# Interface swaps in a nanobody designed against a RelE/ParE family toxin

The starting design is a 122-residue nanobody modelled with all three CDR loops against a largely helical surface of its target, a bacterial type II toxin-antitoxin system RelE/ParE family toxin. All structures and binding outcomes here are predictions, with no experimental measurements behind them.

Starting design: ELQLVESGGGLVQAGGSLTVSCAASGRPLSYFSMAWSRQAPGKERELVAGITILGVTDYADTVKGRFTISRDNAKNTLYLQMNSLKPEDTAMYYCAADRDGKATGPTDFDYWGQGTQVTVSG

Target: MTYKIEILPSAWEDLKKIQDYYMIQFDLQTAKKVSNGIMNTIERLEDFPDSGSMTPDDWLNEQGYRMVISKKHVAIYRKIEDAIYIYHIADTQREYTKLFY

Predicted structure:
Amino acid sequence: MTYKIEILPSAWEDLKKIQDYYMIQFDLQTAKKVSNGIMNTIERLEDFPDSGSMTPDDWLNEQGYRMVISKKHVAIYRKIEDAIYIYHIADTQREYTKLFY
Amino acid sequence: ELQLVESGGGLVQAGGSLTVSCAASGRPLSYFSMAWSRQAPGKERELVAGITILGVTDYADTVKGRFTISRDNAKNTLYLQMNSLKPEDTAMYYCAADRDGKATGPTDFDYWGQGTQVTVSG
């Protein structure tokens, strides 16, 4: 394992909101598939820390933020030394970069 | 690779309580949906309790109100607290992990422990 993943409290809360949404709109099984899918995408950053793309926000990109996509969701992260910090997880159709302002 | 080791099984009288534990190593439990399954001799394995990566629990009807699943990600450990035990609860109890969230049945899990025996007398 090359990089340590640190899921910040803000991202844990985001993931909980996503799980809760899918539980209400569908069922627990669907919510599990979505949340585990997002976590699998994040986990791959341990080995592929540079696999993320630029965000649509130039300021965030200058600060080192990148993003990875799991179907309908984006996880926004930054690599600092030998760790990866996950800041937010959001629906790709939202203005997700505004979560940082 | 995730490895799971159960402990805490034993003999207990009907009406008693017991907690079994599942210690995980190799990977953080926080990446996995977790469950307890059980199998009595000559019977099919059955799903007892599940818990999502975010702490939502579900239970088989036969154990609702008596059993509690919980996880402690800091200790990398899954628990099953069993109260009001009955002879019908006698079984080998298995810890299981589901990486993709796709498990729906008692044998659909990606990782398994060796099991711990719970025997309820009386």

Numbering is sequential along each chain and follows no antibody scheme. In CDR1, R27 forms a salt bridge with target E43, and Y31 lies against target M39 and E43. CDR2 supplies nonpolar contacts through I53, L54 and V56, while CDR3 hydrogen-bonds to target Q29, N36 and N40. Each trial makes swaps in the binder and is compared with the best design so far, called the working design.

## Contacts across the three loops

In trial 1, under Y31W+T52L+D58P, the interface is predicted to become far weaker. W31 reaches target I5 and I7 but gives up the tyrosine's hydrogen bond to target E46. L52 touches target Q19 without the threonine's hydrogen bond, and P58 stays against target L28. The lost polar contacts or a backbone strained by proline may be responsible.

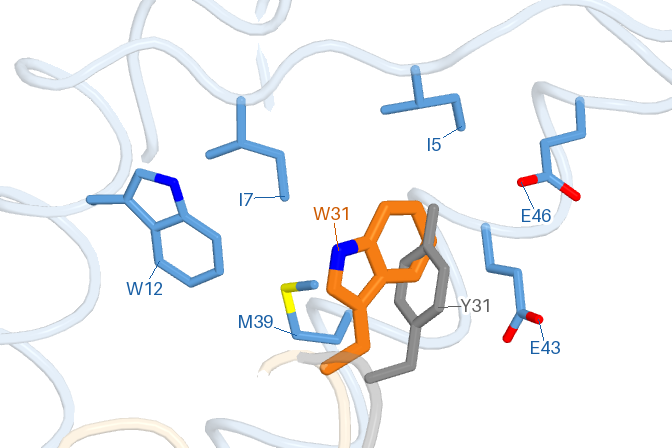
Y31W is shown with target I5, I7, M39, E43 and E46, with the old side chain in gray, the new one in orange and target residues in blue. Dashes in these pictures mark polar contacts in a single prediction; a bond that most other predictions lack is treated as absent in the text.

In trial 2, the one-word prediction for R27K+S33E+L54K is worse, and by a wide margin. The variant cannot be placed reliably on the target. The swaps alter the R27 salt bridge and the S33 hydrogen bond to target N36, and put a charge where L54 lies against target W12, L15, K16 and Q19. That partly nonpolar patch, with its own lysine, probably suits K54 poorly.

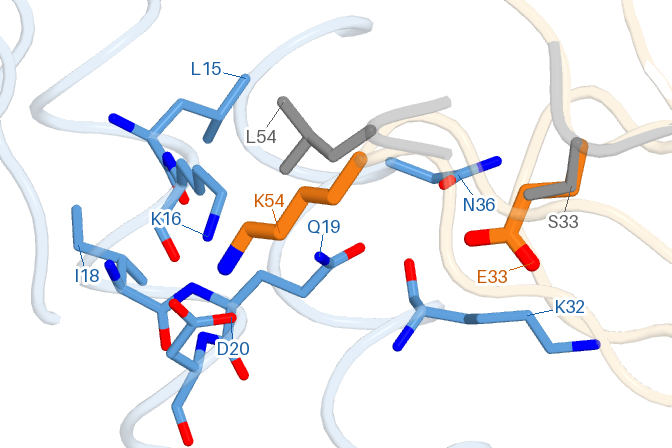
L54K and S33E are overlaid on the working design's pose, near target L15, K16, Q19, K32 and N36.

In trial 3, with A103F, predicted binding suffers greatly. A103 only grazes target Q29 and K32, yet replacing it leaves no dependable binding mode. This part of CDR3 may lack room for an aromatic ring.

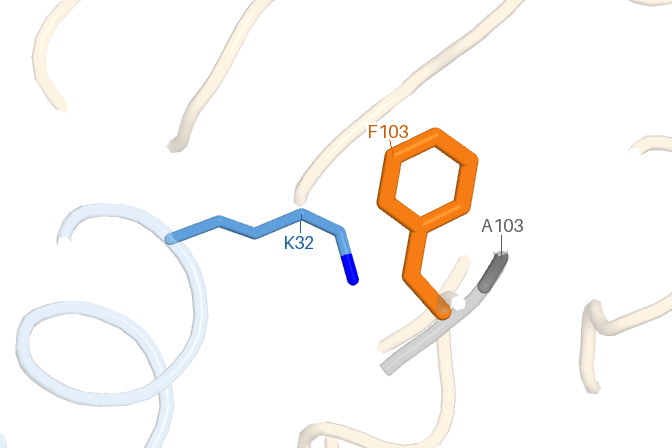
A103F is shown beside target K32.

In trial 4, under Y31R+I53P+A103R, the modelled interface becomes much weaker, and its geometry is uncertain. Proline could distort CDR2 where I53 rests on target S35, N36 and M39, and arginine again puts bulk at binder position 103. The individual effects cannot be separated.

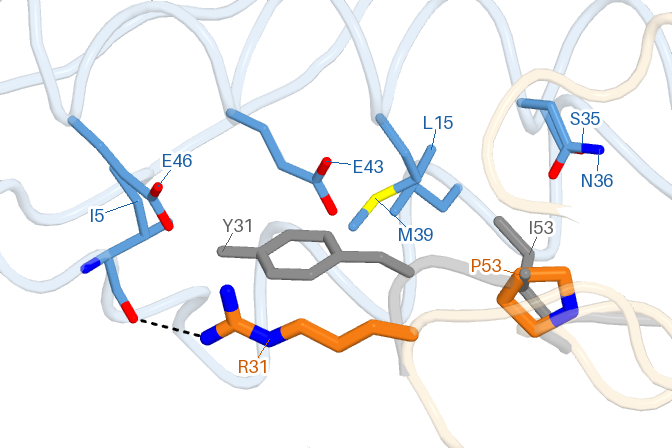
Y31R and I53P are shown with target S35, N36, M39, E43 and E46.

In trial 5, the prediction for Y31R+I53L is, in a word, neutral. R31 keeps contact with target M39 and E43 and forms salt bridges to target E43 and E46. L53 retains target N36 and M39 but loses S35. Gains and losses may roughly cancel, and neither swap is kept.

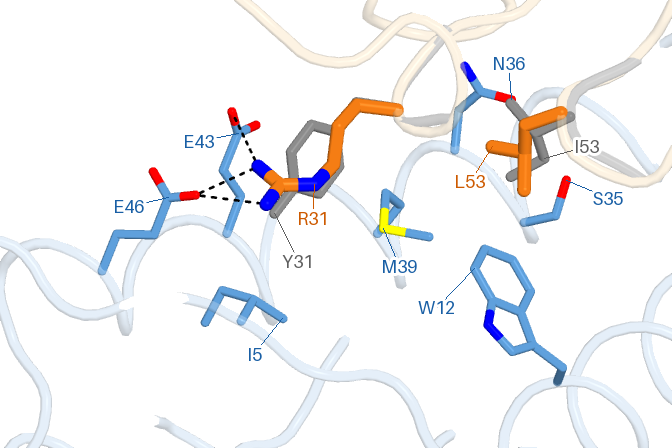
Y31R and I53L are shown with target S35, N36, M39, E43 and E46.

## CDR3 and the helix bearing target N36 and N40

In trial 6, with D100Q+G101N+K102H, computed binding suffers severely, and no reliable arrangement emerges. In the working design, D100 hydrogen-bonds to target N40, while the backbones of G101 and K102 bond to target Q29. Glycine may allow a loop shape that these bonds require.

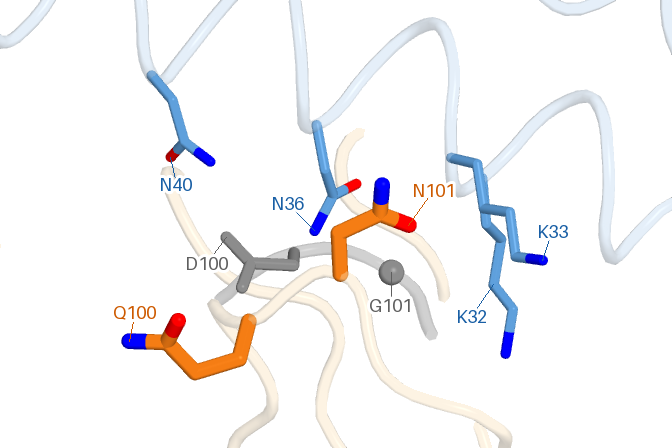
G101N and D100Q are overlaid on the working design's pose, near target K32, K33, N36 and N40.

In trial 7, under S30I+L54K+R99N, the interface is expected to become far weaker. The new contacts cannot be assigned. S30 only brushes target W12 and M39, whereas R99 engages target N36 and N40 and pairs with target E43. Asparagine cannot supply that salt bridge, and K54 is again a plausible liability.

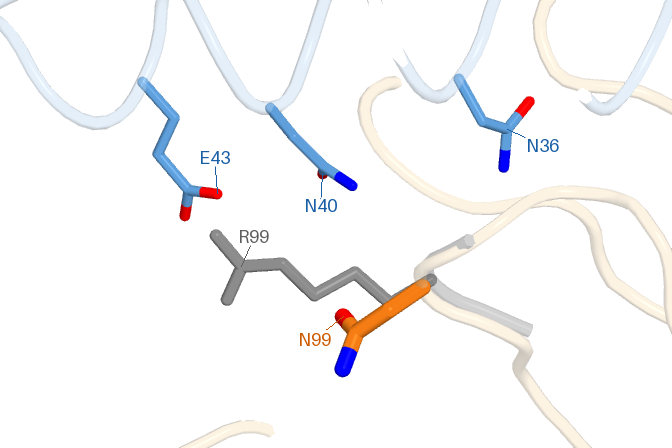
R99N is overlaid on the working design's pose, near target N36, N40 and E43.

In trial 8, a word sums up the prediction for R99K+G101T+K102E: worse, and greatly so. The binder finds no well-defined position. Lysine keeps the charge of R99 but lacks its branched hydrogen-bonding group, and threonine restricts the backbone where G101 meets target Q29. Either change could unsettle CDR3, as could the charge reversal at position 102.

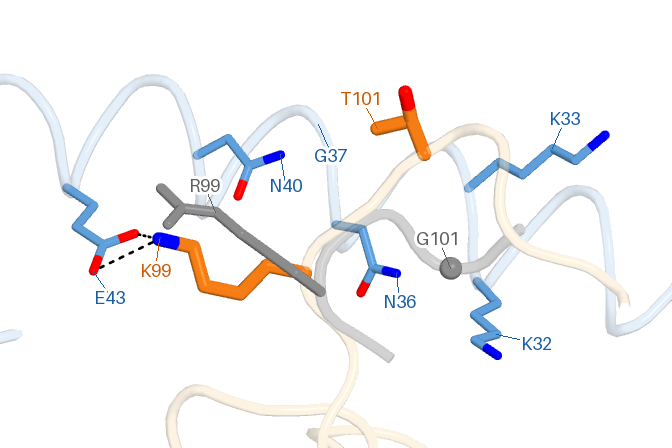
R99K and G101T are shown with target K32, K33, N36, N40 and E43.

## CDR2 and the nonpolar patches

In trial 9, with S30V+I53Y, predicted binding falls sharply, leaving no trustworthy model of the complex. Tyrosine may be too large for the space I53 occupies against target S35, N36 and M39, although a cost from V30 cannot be excluded.

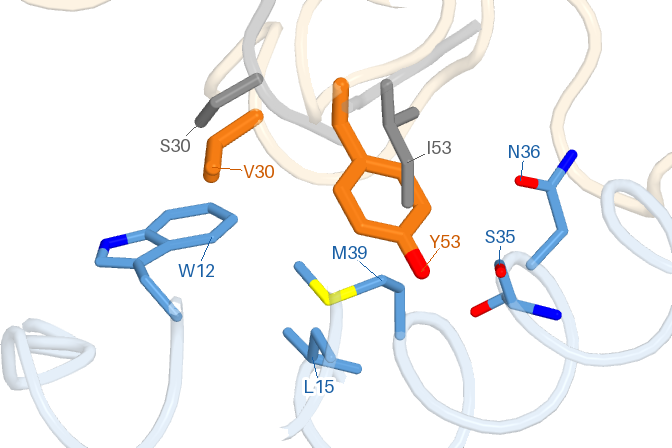
I53Y and S30V are shown with target W12, L15, S35, N36 and M39.

In trial 10, under V56L, the modelled interface becomes neither clearly stronger nor weaker. V56 touches target M23, and the longer leucine also reaches target Q19 and L28, while binder S33 gains contact with target K32. The site evidently has room, but the added contacts bring no clear benefit, and valine stays.

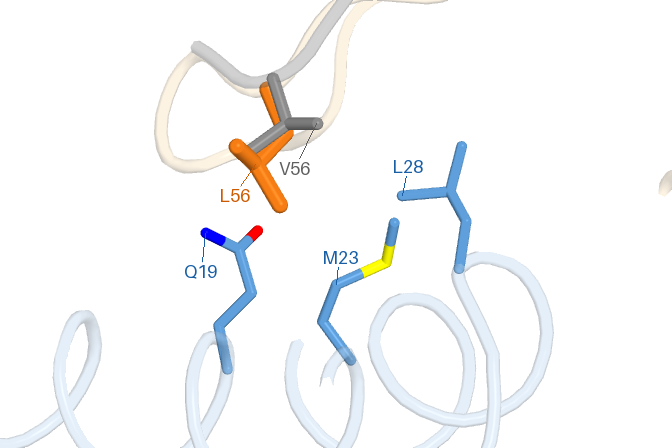
V56L is shown with target Q19, M23 and L28.

In trial 11, the computed verdict on V56H+D98Q+K102Q is much worse. How the variant would sit is unresolved. Histidine brings a polar ring to target M23, and the glutamines replace residues whose backbones bond to target N36 and Q29. The damage could originate in either loop.

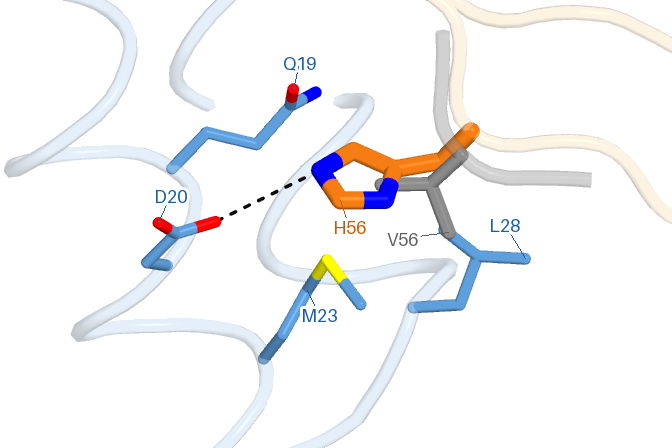
V56H is shown with target Q19, D20, M23 and L28.

## CDR3 along target Q29 to N40

In trial 12, with K102T, predicted binding improves. K102 makes a backbone hydrogen bond to target Q29, whereas T102 rests against target K33. A short, neutral side chain plausibly sits beside that lysine more easily than another positive charge does. The earlier replacements of K102 also remove its charge, but their accompanying swaps may mask any benefit. K102T enters the working design.

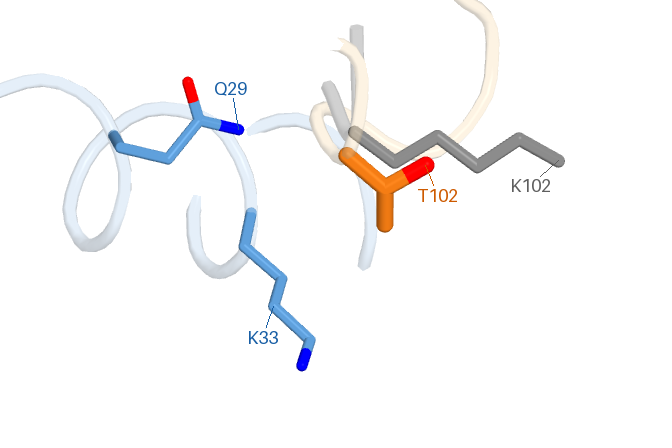
K102T is shown with target Q29 and K33.

In trial 13, under D98Y+R99S+D100Y, the interface is predicted to become far weaker, with no credible placement of the binder. The original three residues hydrogen-bond to target N36 and N40 and form a salt bridge with target E43. Two bulky rings and a short serine probably cannot reproduce this network.

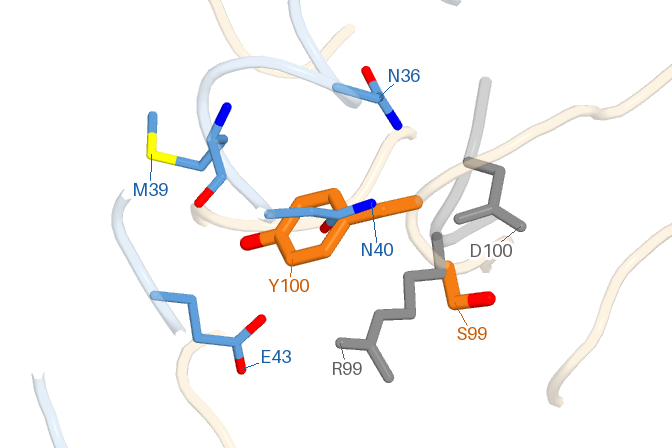
D100Y and R99S are overlaid on the working design's pose, near target N36, M39, N40 and E43.

## Binder position 31 and target I5, M39 and E46

In trial 14, the prediction for Y31R is, in a word, worse. Y31 lies against target M39, E43 and E46 and hydrogen-bonds to E46. R31 forms salt bridges with both glutamates but packs only against M39, while binder I53 gains target S35. Charge pairing apparently does not repay the loss of the ring. The neutral result of trial 5 may reflect I53L or the different background.

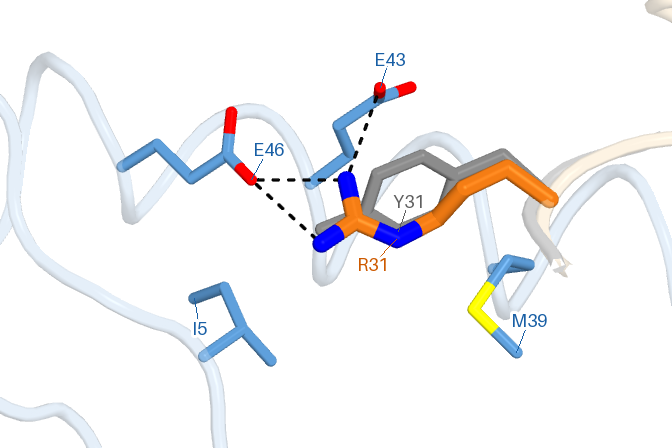
Y31R is shown with target I5, M39, E43 and E46.

In trial 15, with Y31F+L54V, modelled binding improves. F31 loses target E46, keeps M39 and E43, and gains I5. V54 retains the leucine's contacts with target W12, L15 and Q19 and regains K16. Nearby, binder S30, T52 and I53 gain packing against target W12, Q19 and L15, respectively, although R99 loses a backbone bond to target N40. The smaller side chains may let both loops settle closer. Neither swap can be credited alone, and both are carried forward.

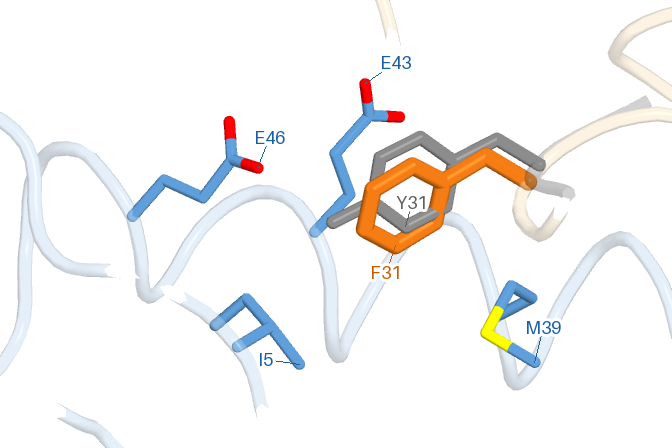
Y31F is shown with target I5, M39, E43 and E46.

In trial 16, under F31W+D98E+D100I, the computed interface becomes much weaker. W31 adds target I7, and E98 trades a backbone bond to target N36 for a salt bridge with target K32. I100 loses the hydrogen bond to target N40 and only skims the surface. Binder S30 and V54 also lose target W12, and I53 loses target N36, suggesting that the new contacts come at the expense of the overall fit.

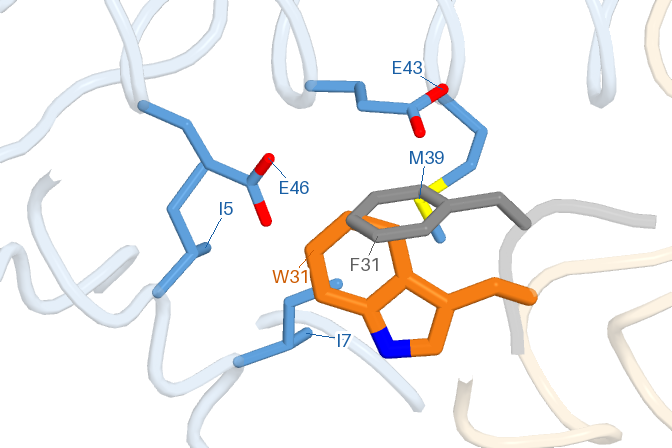
F31W is shown with target I5, I7, M39, E43 and E46.

## The CDR1 edge and the CDR2 face

In trial 17, the one-word prediction for R27Y+I53K+A103K is worse, by a large margin. No convincing complex results. Tyrosine cannot make the R27 salt bridges to target E43 and E46, and K53 puts a charge where isoleucine meets target L15 and M39. A long side chain also replaces A103, whose backbone now bonds to target Q29. Any of these could contribute.

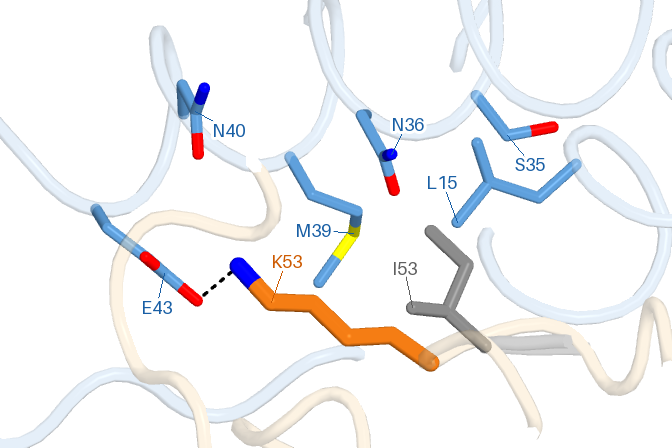
I53K is shown with target L15, S35, N36 and M39.

In trial 18, with P28S+L29I+V56F, predicted binding improves. V56 touches target K16 and M23, whereas F56 lies across target M23 and L28, a nonpolar pair suited to a phenyl ring. Binder P28 only brushes target E46, and S28 makes no lasting contact, nor does either residue at binder position 29. Elsewhere, I53 exchanges target L15 and S35 for W12, and R27 loses its salt bridge to target E46. The ring is a plausible source of the gain, but a reshaped CDR1 could also matter. All three swaps are kept.

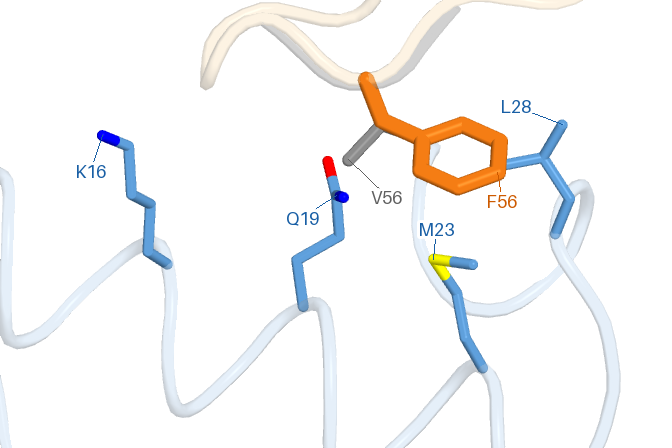
V56F is shown with target K16, Q19, M23 and L28.

## The interface as a whole

The best design carries P28S+L29I+Y31F+L54V+V56F+K102T. It is predicted to bind far better than the starting design, and its interface is modelled with confidence.

Final design: ELQLVESGGGLVQAGGSLTVSCAASGRSISFFSMAWSRQAPGKERELVAGITIVGFTDYADTVKGRFTISRDNAKNTLYLQMNSLKPEDTAMYYCAADRDGTATGPTDFDYWGQGTQVTVSG

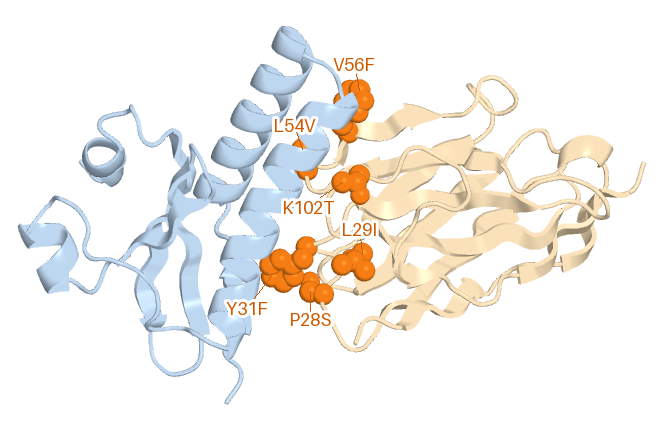
The whole final complex is shown with the target in pale blue, the binder in pale orange and side chains that differ from the start as orange spheres.

The predictions favor a binder that covers the target's nonpolar patches with well-fitted hydrophobic side chains. These are phenylalanine at position 31 against target I5 and M39, isoleucine at 53 against target W12 and M39, a compact aliphatic residue at 54 against target L15, and a nonpolar residue such as phenylalanine at 56 across target M23 and L28. The support for F31, V54 and F56 comes from combined swaps.

Around these, the predictions favor keeping R27 paired with target E43, and the small hydroxyl residues S33 and T52 bonded to target N36 and Q19, respectively. In CDR3 they favor an intact D98 to G101 segment along target Q29, N36 and N40, although R99 ends up near the like charge of target R44. Threonine at 102, beside target K33, and a small residue at 103 complete the loop.

Single swaps argue against phenylalanine at 103 and arginine at 31. With less certainty, combined swaps argue against tryptophan at 31, lysine at 53 or 54, proline or tyrosine at 53, and replacing several CDR3 residues at once. Extra contacts or salt bridges alone do not ensure better predicted binding to this target.